The target is a lipoyl-binding domain-containing protein from Actinomycetota.

Target sequence: MEEVFVPAVGMAMDNVVLLEWLKNPGDQVNAGDVIAIIETDKTTMDLTCETSGTLGAHRYAINSEVPAGQTIAVVLAPGESE

Starting antibody Fv, numbered sequentially along each chain: VH: QVQLQESGPGLVKPSETLSLTCTVSGFSIRRALWHWVRQAPGKGLEWLGVINSRGKTEYNTPFTSRLTISVDTSKNQFSLKLSSVTAADTAVYYCAREFHRPFDHWGQGTLVTVSS VL: EIVLTQSPDFQSVTPKEKVTITCRASQSVSDYLHWYQQKPDQSPKLLIKHASTLASGIPSRFSGSGSGTDFTLTINSLEAEDAATYYCQQNDDSIPTFGQGTKLEIK

Modelled complex:
């Protein structure tokens, strides 16, 4: 499985805000698809997946704070479970 | 799990450039901050610098003119170059992961000796 | 630069005794103060994070306390394997710095 995570783009592992989910649990996703949008340092950033598969559960709600480096969802291969 | 391993020449001549690579396994280098720390024989720990997933760096003040830290996300590696070395740069060099502040994983360290 | 001053520099201790090591910061670091253990010829190992939280796999005889400028590492019943050098480290908004180290030896 692939972990979709908040990259460490700052110098302090600061929290980001989850603004929007663009894919839902159970959706088929392709490599390069935007899974979510986050807010960092008063700007937005797309979070993409790197593999194709089925999107698992949303681990964070919209408008919640997410620590940098944390997984927000996973992409499952056929037959995988979380 | 997460492992860090330093590699590079153990002997460097004075005035040349010390070059080390840290290879990270079991964890994406994009998910944390990455540090170099050194320890001269019989001495304490000295922080050298840090790099983030976008290649931004901060260096300890005495090293700003001689130190370059870089990252290669495709190889899951980050590197150190220290130019114009002297015997004072002889030390064990450690790479370390910063994950939400503490340095929670360290490489085993590599001794670099600066000698003619 | 935030200077961390440890006390004592060196201590020879008897097994089963309580050991206290202090770390004083030149300015407040909130709870961004961490403790590391380094045994001879080994890399440092994280013991305590954020002043008082025990790192994974660390025995409960280790504890940390403090905030701001004054911090303490405690070993409640020293074991022979605890002979090592201990470092405090701050990683607040300034560059990270380490204390000078405290070496513990077994009598």
């Amino acid at each position: 499985m692939e972990e979709v995570f908040v990259p460490a783009v700052g110098m302090a592992m600061d929290n980001v805000v989850l603004l929007e989910w663009l894919k839902n649990p159970g959706d088929q996703v392709n490599a390069g698809d935007v899974i979510a949008i986050i807010e960092t340092d008063k700007t937005t950033m797309d979070l993409t997946c790197e593999t194709s598969g089925t999107l698992g559960a949303h681990r964070y709600a919209i408008n919640s704070e997410v620590p940098a480096g944390q997984t927000i969802a996973v992409v499952l291969a056929p037959g995988e479970s979380e | 799990q997460v492992q860090l391993q330093e590699s590079g020449p153990g002997l460097v001549k004075p005035s040349e450039t010390l070059s080390l690579t840290c290879t990270v396994s079991g964890f994406s280098i994009r998910r944390a901050l990455w540090h170099w720390v050194r320890q001269a024989p019989g001495k304490g720990l000295e922080w050298l610098g840090v790099i983030n997933s976008r290649g931004k760096t901060e260096y300890n003040t005495p090293f700003t003119s001689r130190l370059t830290i870089s990252v290669d996300t495709s190889k899951n590696q980050f590197s150190l170059k220290l130019s114009s070395v002297t015997a004072a740069d002889t030390a064990v060099y450690y790479c370390a992961r910063e994950f939400h502040r503490p340095f929670d994983h360290w490489g085993q360290g590599t001794l670099v000796t600066v000698s003619s | 630069e935030i200077v961390l001053t440890q006390s004592p520099d060196f201590q020879s201790v008897t097994p089963k005794e309580k050991v206290t090591i202090t770390c004083r910061a030149s300015q407040s670091v909130s709870d961004y103060l961490h403790w590391y253990q380094q045994k001879p010829d080994q890399s440092p190992k994280l013991l305590i994070k954020h002043a008082s939280t025990l790192a994974s796999g660390i025995p409960s005889r280790f504890s940390g306390s403090g905030s701001g400028t004054d911090f303490t590492l405690t070993i409640n019943s020293l074991e022979a394997e605890d002979a090592a050098t201990y470092y405090c480290q701050q990683n607040d908004d300034s560059i990270p710095t380490f204390g000078q180290g405290t070496k513990l030896e077994i009598k």

All structures and binding effects described here are computed, and only experiments could confirm them.

Does L:S94E, in the antibody's light chain, do anything to predicted binding at all?

Result: Yes, it weakens it, so the starting design remains the reference, the best design so far. L:Ser94, in CDR-L3, has no consistent contact with the target, and the glutamate mutant cannot be placed reliably against it. The contacts leave this loss unexplained.

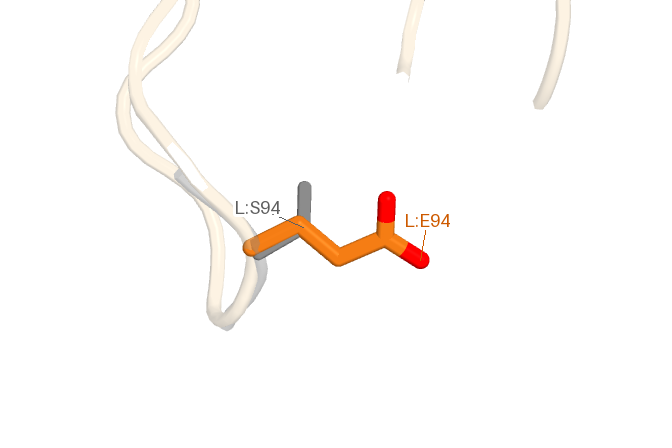
Close-up of L:S94E, with the old side chain gray and the new one orange; target residues, blue in close-ups, are too distant to appear here. The close-ups each come from a single predicted structure, whose polar contacts are dashed; a bond that most other predictions lack is treated as absent in the text.

In the computational model, does the heavy-chain mutation H:R54E tighten or loosen the complex?

Result: It tightens the modelled complex, and this mutant becomes the reference. H:Arg54, in CDR-H2, rests against target Val9 and hydrogen-bonds to its backbone. Glutamate keeps only the packing, and a backbone-to-backbone hydrogen bond between H:Ser53 and target Ala8 also disappears. The arginine's bond seems dispensable, but these changes do not account for the gain.

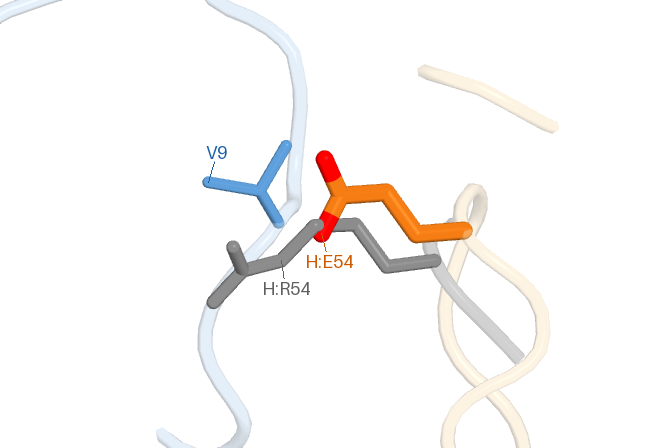
H:R54E beside target Val9.

Is the H:F99L mutant predicted to be worse at binding than the reference?

Result: Yes, worse. H:Phe99, in CDR-H3, lies against target Met13, which leucine hardly reaches. Its neighbor H:His100 also loses its packing with target Met13 and Pro67 and its hydrogen bond to the Ala68 backbone. Aromatic rings pair well with methionine, and this one may also help position the loop.

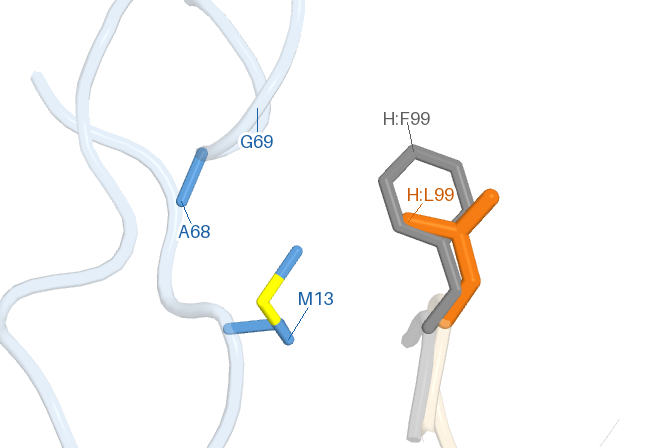
H:F99L with target Met13, Ala68 and Gly69.

What happens to predicted binding when the antibody carries H:R101Y?

Result: It probably deteriorates. H:Arg101, in CDR-H3, only grazes target Ala12, and tyrosine makes similarly faint contact with Ala12, Met13 and Asp14. Elsewhere, H:Leu33 gains packing with target Ala12 and H:Ser53 recovers its backbone bond to Ala8, so the contacts offer no clear reason for the decline.

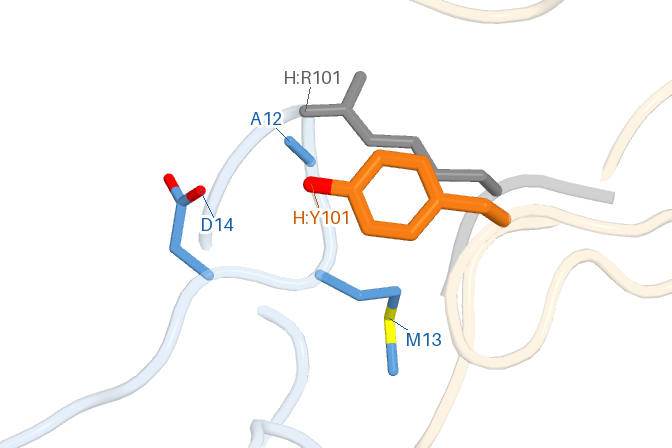
H:R101Y with target Ala12, Met13 and Asp14.

Would the H:R31V mutant be a stronger or a weaker candidate for binding the target?

Result: Far weaker, the prediction suggests. H:Arg31, in CDR-H1, forms a salt bridge with target Glu3, leans on Phe5, and hydrogen-bonds to Thr71 and the Gly69 backbone. The valine mutant yields no dependable bound arrangement. A short, nonpolar side chain can supply neither the charge nor the hydrogen bonds, which plausibly explains the large loss.

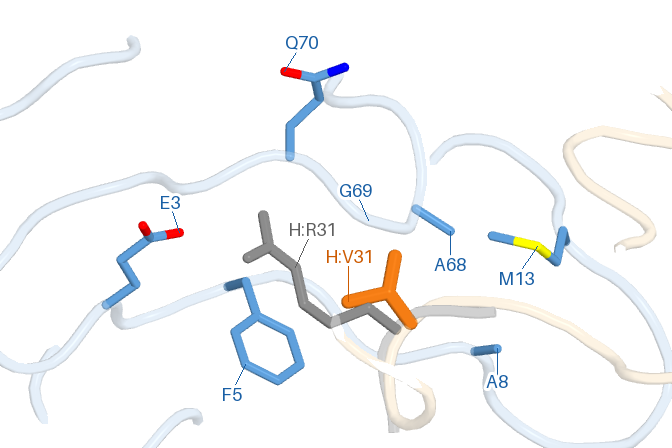
H:R31V among target residues including Glu3, Phe5 and Gly69.

Does H:N52D make any difference to predicted binding?

Result: Yes, it weakens it. H:Asn52, in CDR-H2, packs against target Met11 and hydrogen-bonds to the Val9 backbone. Aspartate keeps the Met11 contact but bonds to the Gly10 backbone instead, while H:Ser53 regains its backbone bond to target Ala8. The two side chains have nearly the same shape, so the cost may come from partly shielding a charge from water beside the methionine.

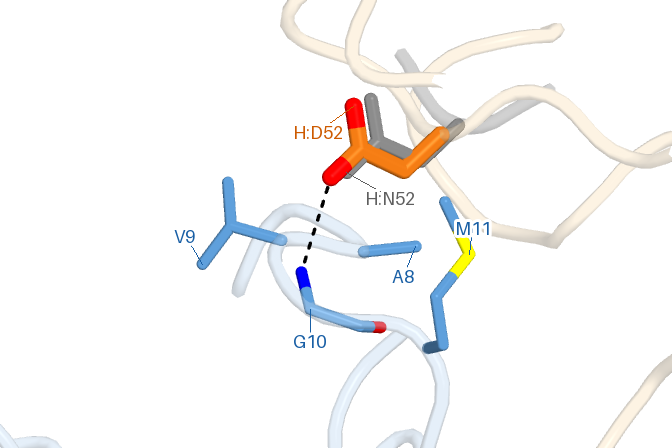
H:N52D with target Ala8, Val9, Gly10 and Met11.

Does H:R31Y tighten or loosen the modelled complex?

Result: It loosens it greatly. The mutant has no trustworthy placement on the target, so its contacts cannot be described. Tyrosine could in principle stack with target Phe5 and donate a hydrogen bond, but it has no positive charge for Glu3. Its rigid ring is also unlikely to reproduce the way arginine reaches Gly69 and Thr71.

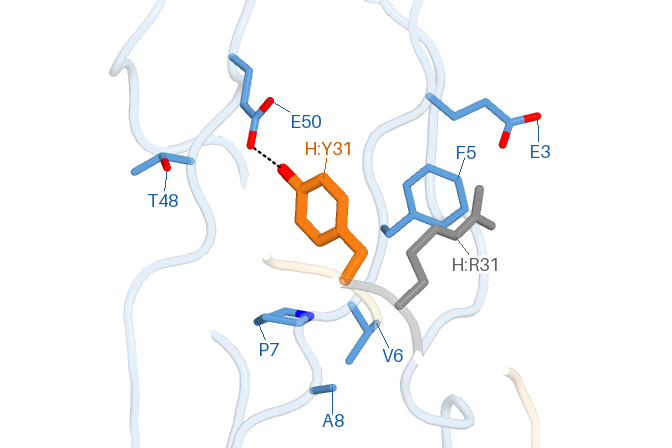
H:R31Y among target residues including Glu3, Phe5 and Glu50.

Is the H:A32S mutant expected to bind less well than the reference?

Result: Yes, less well. H:Ala32, in CDR-H1, only brushes target Ala8 and Met13, and serine does the same. The added hydroxyl may be unwelcome in these nonpolar surroundings or may disturb the loop, but the contacts themselves reveal no cause.

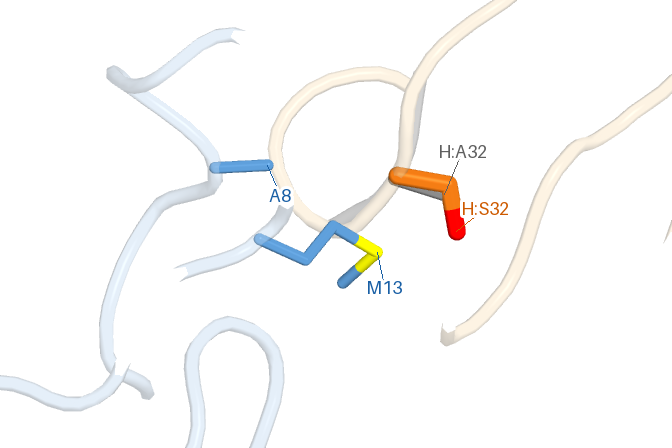
H:A32S with target Ala8 and Met13.

What happens to modelled binding when the antibody carries H:R31K?

Result: It probably deteriorates sharply. Lysine preserves the salt bridge to target Glu3, the packing against Phe5 and the hydrogen bond to Thr71, but it rests against Gly69 without bonding to the backbone. Added contacts from H:Ser53 to target Ala8 and from H:Lys56 to Met11 do not compensate. Positive charge alone appears insufficient: the site seems to need arginine's flat guanidinium group, which donates hydrogen bonds in several directions.

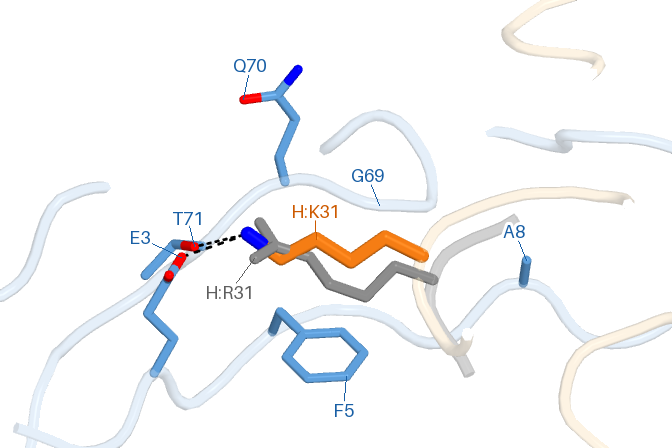
H:R31K among target residues including Glu3, Phe5, Gly69 and Thr71.

Would H:S28P make a stronger or a weaker candidate?

Result: Stronger, by prediction, and it joins H:R54E in the reference. Both serine and proline at this CDR-H1 position sit against target Phe5. With proline, H:Arg31 adds packing against target Gly69 and H:Ser53 recovers its backbone bond to Ala8, although H:His100 loses contact with Pro67. Proline's ring suits an aromatic partner, and its restricted backbone may steady the loop in a favorable shape.

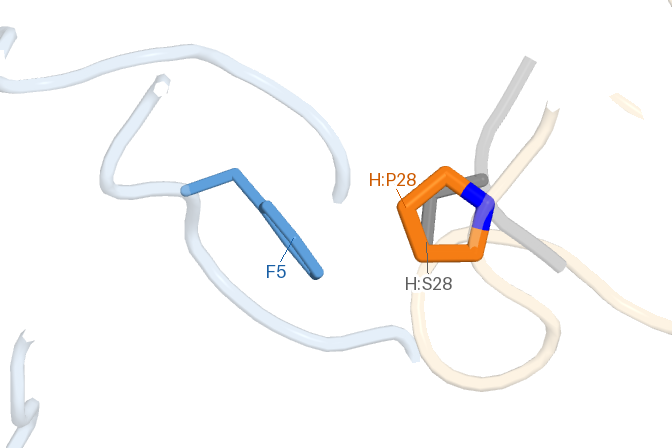
H:S28P beside target Phe5.

Does H:E98M do anything to computed binding?

Result: Not really; it is neutral and is not carried forward. H:Glu98, in CDR-H3, makes only glancing contact with target Met13, and methionine is just as marginal against Met11. H:Asn52 loses its hydrogen bond to the target's Val9 backbone with no evident net cost. A more hydrophobic side chain seems to offer little when it hardly reaches the target.

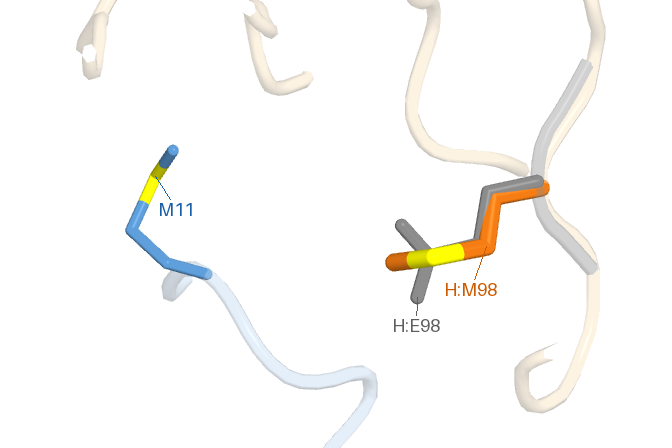
H:E98M beside target Met11.

In the model, does H:R31W tighten or loosen the complex?

Result: It loosens the modelled complex severely. Arginine's network with target Glu3, Phe5, Gly69 and Thr71 gives way to a mutant with no reliable binding geometry. Tryptophan offers a broad surface for packing, but bulk apparently cannot replace that combination of charge and hydrogen bonding.

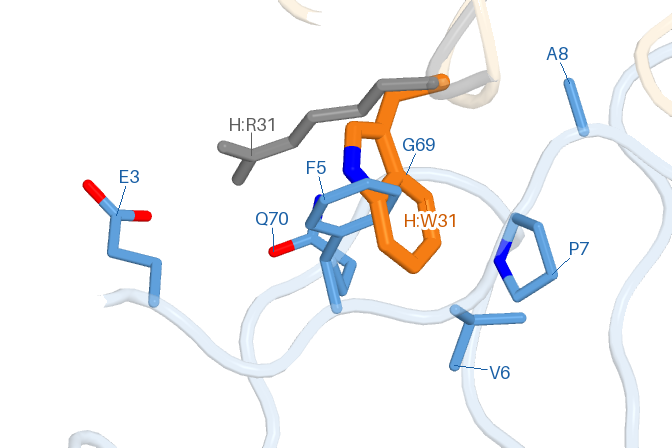
H:R31W laid onto the reference's pose, with target residues including Glu3, Phe5 and Gly69.

Is the H:S31 mutant, made by H:R31S, predicted to bind worse than the reference?

Result: Yes, far worse. Serine hydrogen-bonds to the backbone of target Val6 but keeps none of arginine's interactions. H:Phe27 takes over from H:Arg30 against target Phe5, while H:Asn52 and H:Ser53 lose bonds to the Val9 and Ala8 backbones. The disruption extends into CDR-H2, suggesting that H:Arg31 helps align the wider interface.

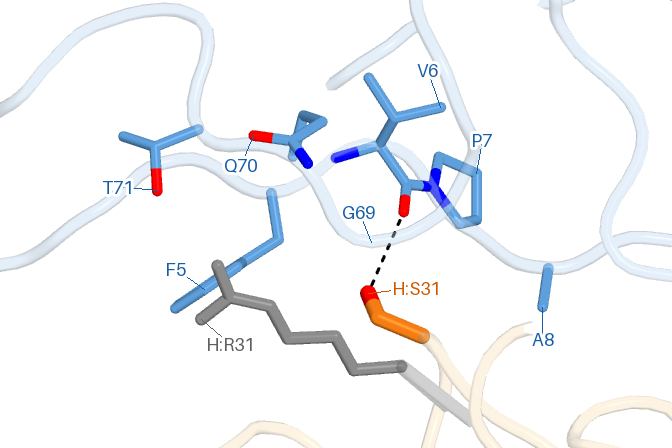
H:R31S among target residues including Phe5, Val6, Gly69 and Thr71.

What happens to predicted binding with H:K56E?

Result: It probably improves, and the mutation enters the reference alongside H:S28P/H:R54E. H:Lys56, in CDR-H2, sits near target Lys42, bringing like charges together. Glutamate forms a salt bridge with that same lysine, so the gain likely comes from turning repulsion into attraction. Although the target is acidic overall, the local partner here is basic.

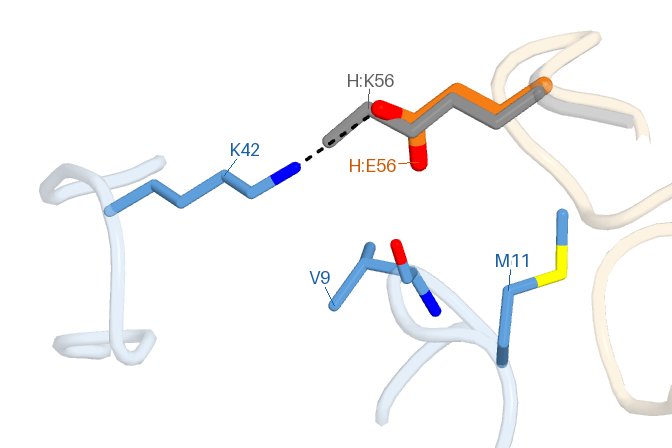
H:K56E with target Val9, Met11 and Lys42.

Would the H:T57V mutant be a stronger or a weaker candidate?

Result: Neither; it is predicted to be about equivalent, and threonine stays. H:Thr57, in CDR-H2, only skims target Met11, as does valine. Exchanging a hydroxyl for a methyl preserves the branched shape and seems to matter little at this fringe position.

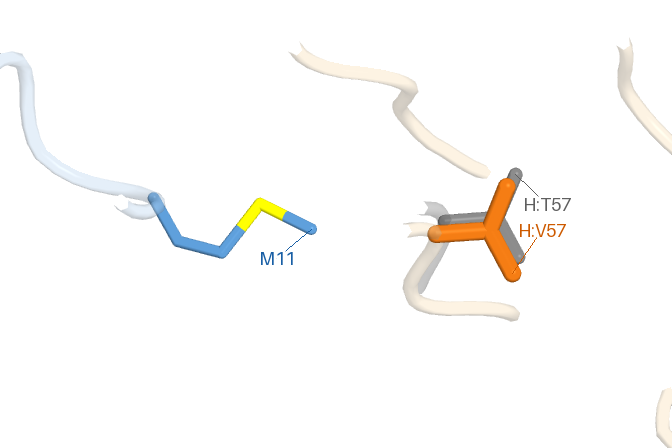
H:T57V beside target Met11.

Does H:R30L affect predicted binding at all?

Result: Not really, so the reference keeps arginine. H:Arg30, in CDR-H1, packs against target Phe5, shares a backbone hydrogen bond with Ala8 and forms a salt bridge with Glu50. Leucine retains all but the salt bridge. Meanwhile H:Ser53 gains packing with target Pro7, H:Glu54 bonds to the Gly10 backbone, and H:Val50 loses contact with Met11. Either the salt bridge contributes little or these adjustments offset its loss.

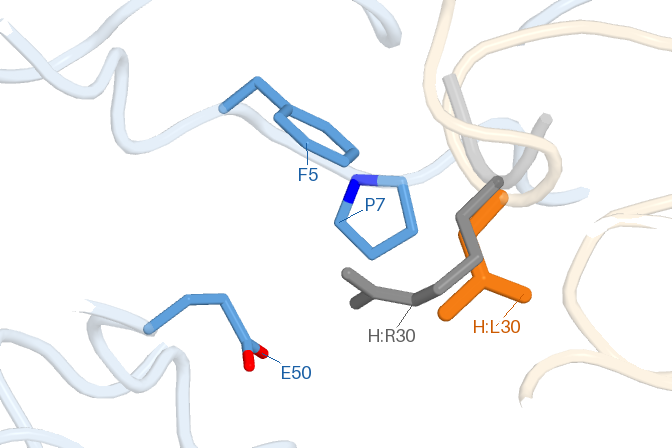
H:R30L with target Phe5, Pro7 and Glu50.

Does H:L33F tighten or loosen the computed complex?

Result: It loosens it, and leucine stays. H:Leu33, in CDR-H1, nestles against target Met11 and Met13, whereas phenylalanine meets Ala8 and Val9 instead. H:Phe99 also loses its packing with target Met13, though H:His100 picks up Gln70. The larger, stiffer ring seems to spoil the fit around the methionines.

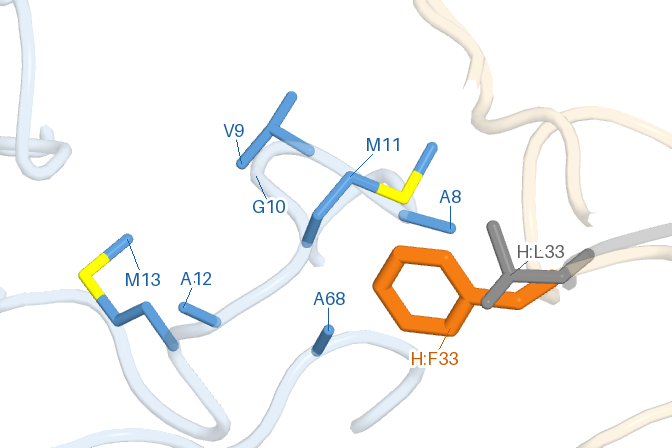
H:L33F among target residues including Ala8, Val9, Met11 and Met13.

The best design overall carries H:S28P/H:R54E/H:K56E. It is predicted to bind far better than the starting antibody, and its interface is modelled with confidence.

Final sequence: VH: QVQLQESGPGLVKPSETLSLTCTVSGFPIRRALWHWVRQAPGKGLEWLGVINSEGETEYNTPFTSRLTISVDTSKNQFSLKLSSVTAADTAVYYCAREFHRPFDHWGQGTLVTVSS VL: EIVLTQSPDFQSVTPKEKVTITCRASQSVSDYLHWYQQKPDQSPKLLIKHASTLASGIPSRFSGSGSGTDFTLTINSLEAEDAATYYCQQNDDSIPTFGQGTKLEIK

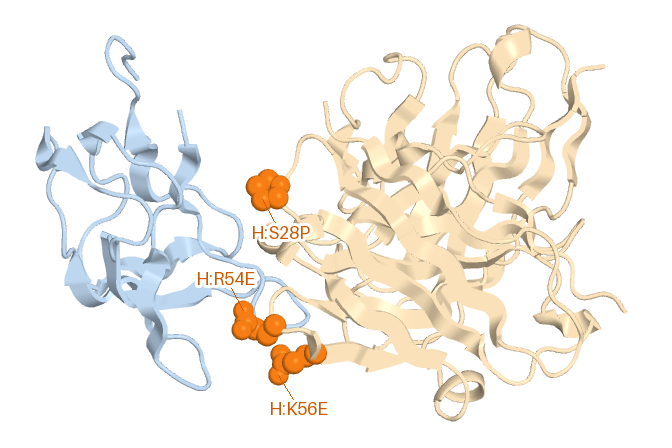
The whole final complex, with the target pale blue, the antibody pale orange and the side chains that differ from the start as orange spheres.

The predictions favor an interface carried by the heavy chain and anchored by H:Arg31, which engages target Glu3, Phe5, Gly69 and Thr71. Valine, tyrosine, tryptophan, serine and even lysine all fare far worse there. Nearby, proline is preferred at H:28 against target Phe5, while H:30 accepts either arginine or leucine.

Around target Met11 and Met13, they favor closely fitted, largely nonpolar packing: leucine at H:33 and an aromatic ring at H:99, supported by H:Val50 and H:His100. Along the target's Ala8 to Gly10 backbone, neutral H:Asn52 and H:Ser53 supply hydrogen bonds. Glutamate is preferred at H:56, opposite target Lys42, and at H:54, where the reason is unclear.

The models argue against replacing H:Arg31, enlarging H:Leu33, shrinking H:Phe99, placing a negative charge at H:52 or facing target Lys42 with another lysine. Positions with little contact also call for care: H:A32S, H:R101Y and L:S94E all weaken predicted binding, while H:E98M and H:T57V bring no gain.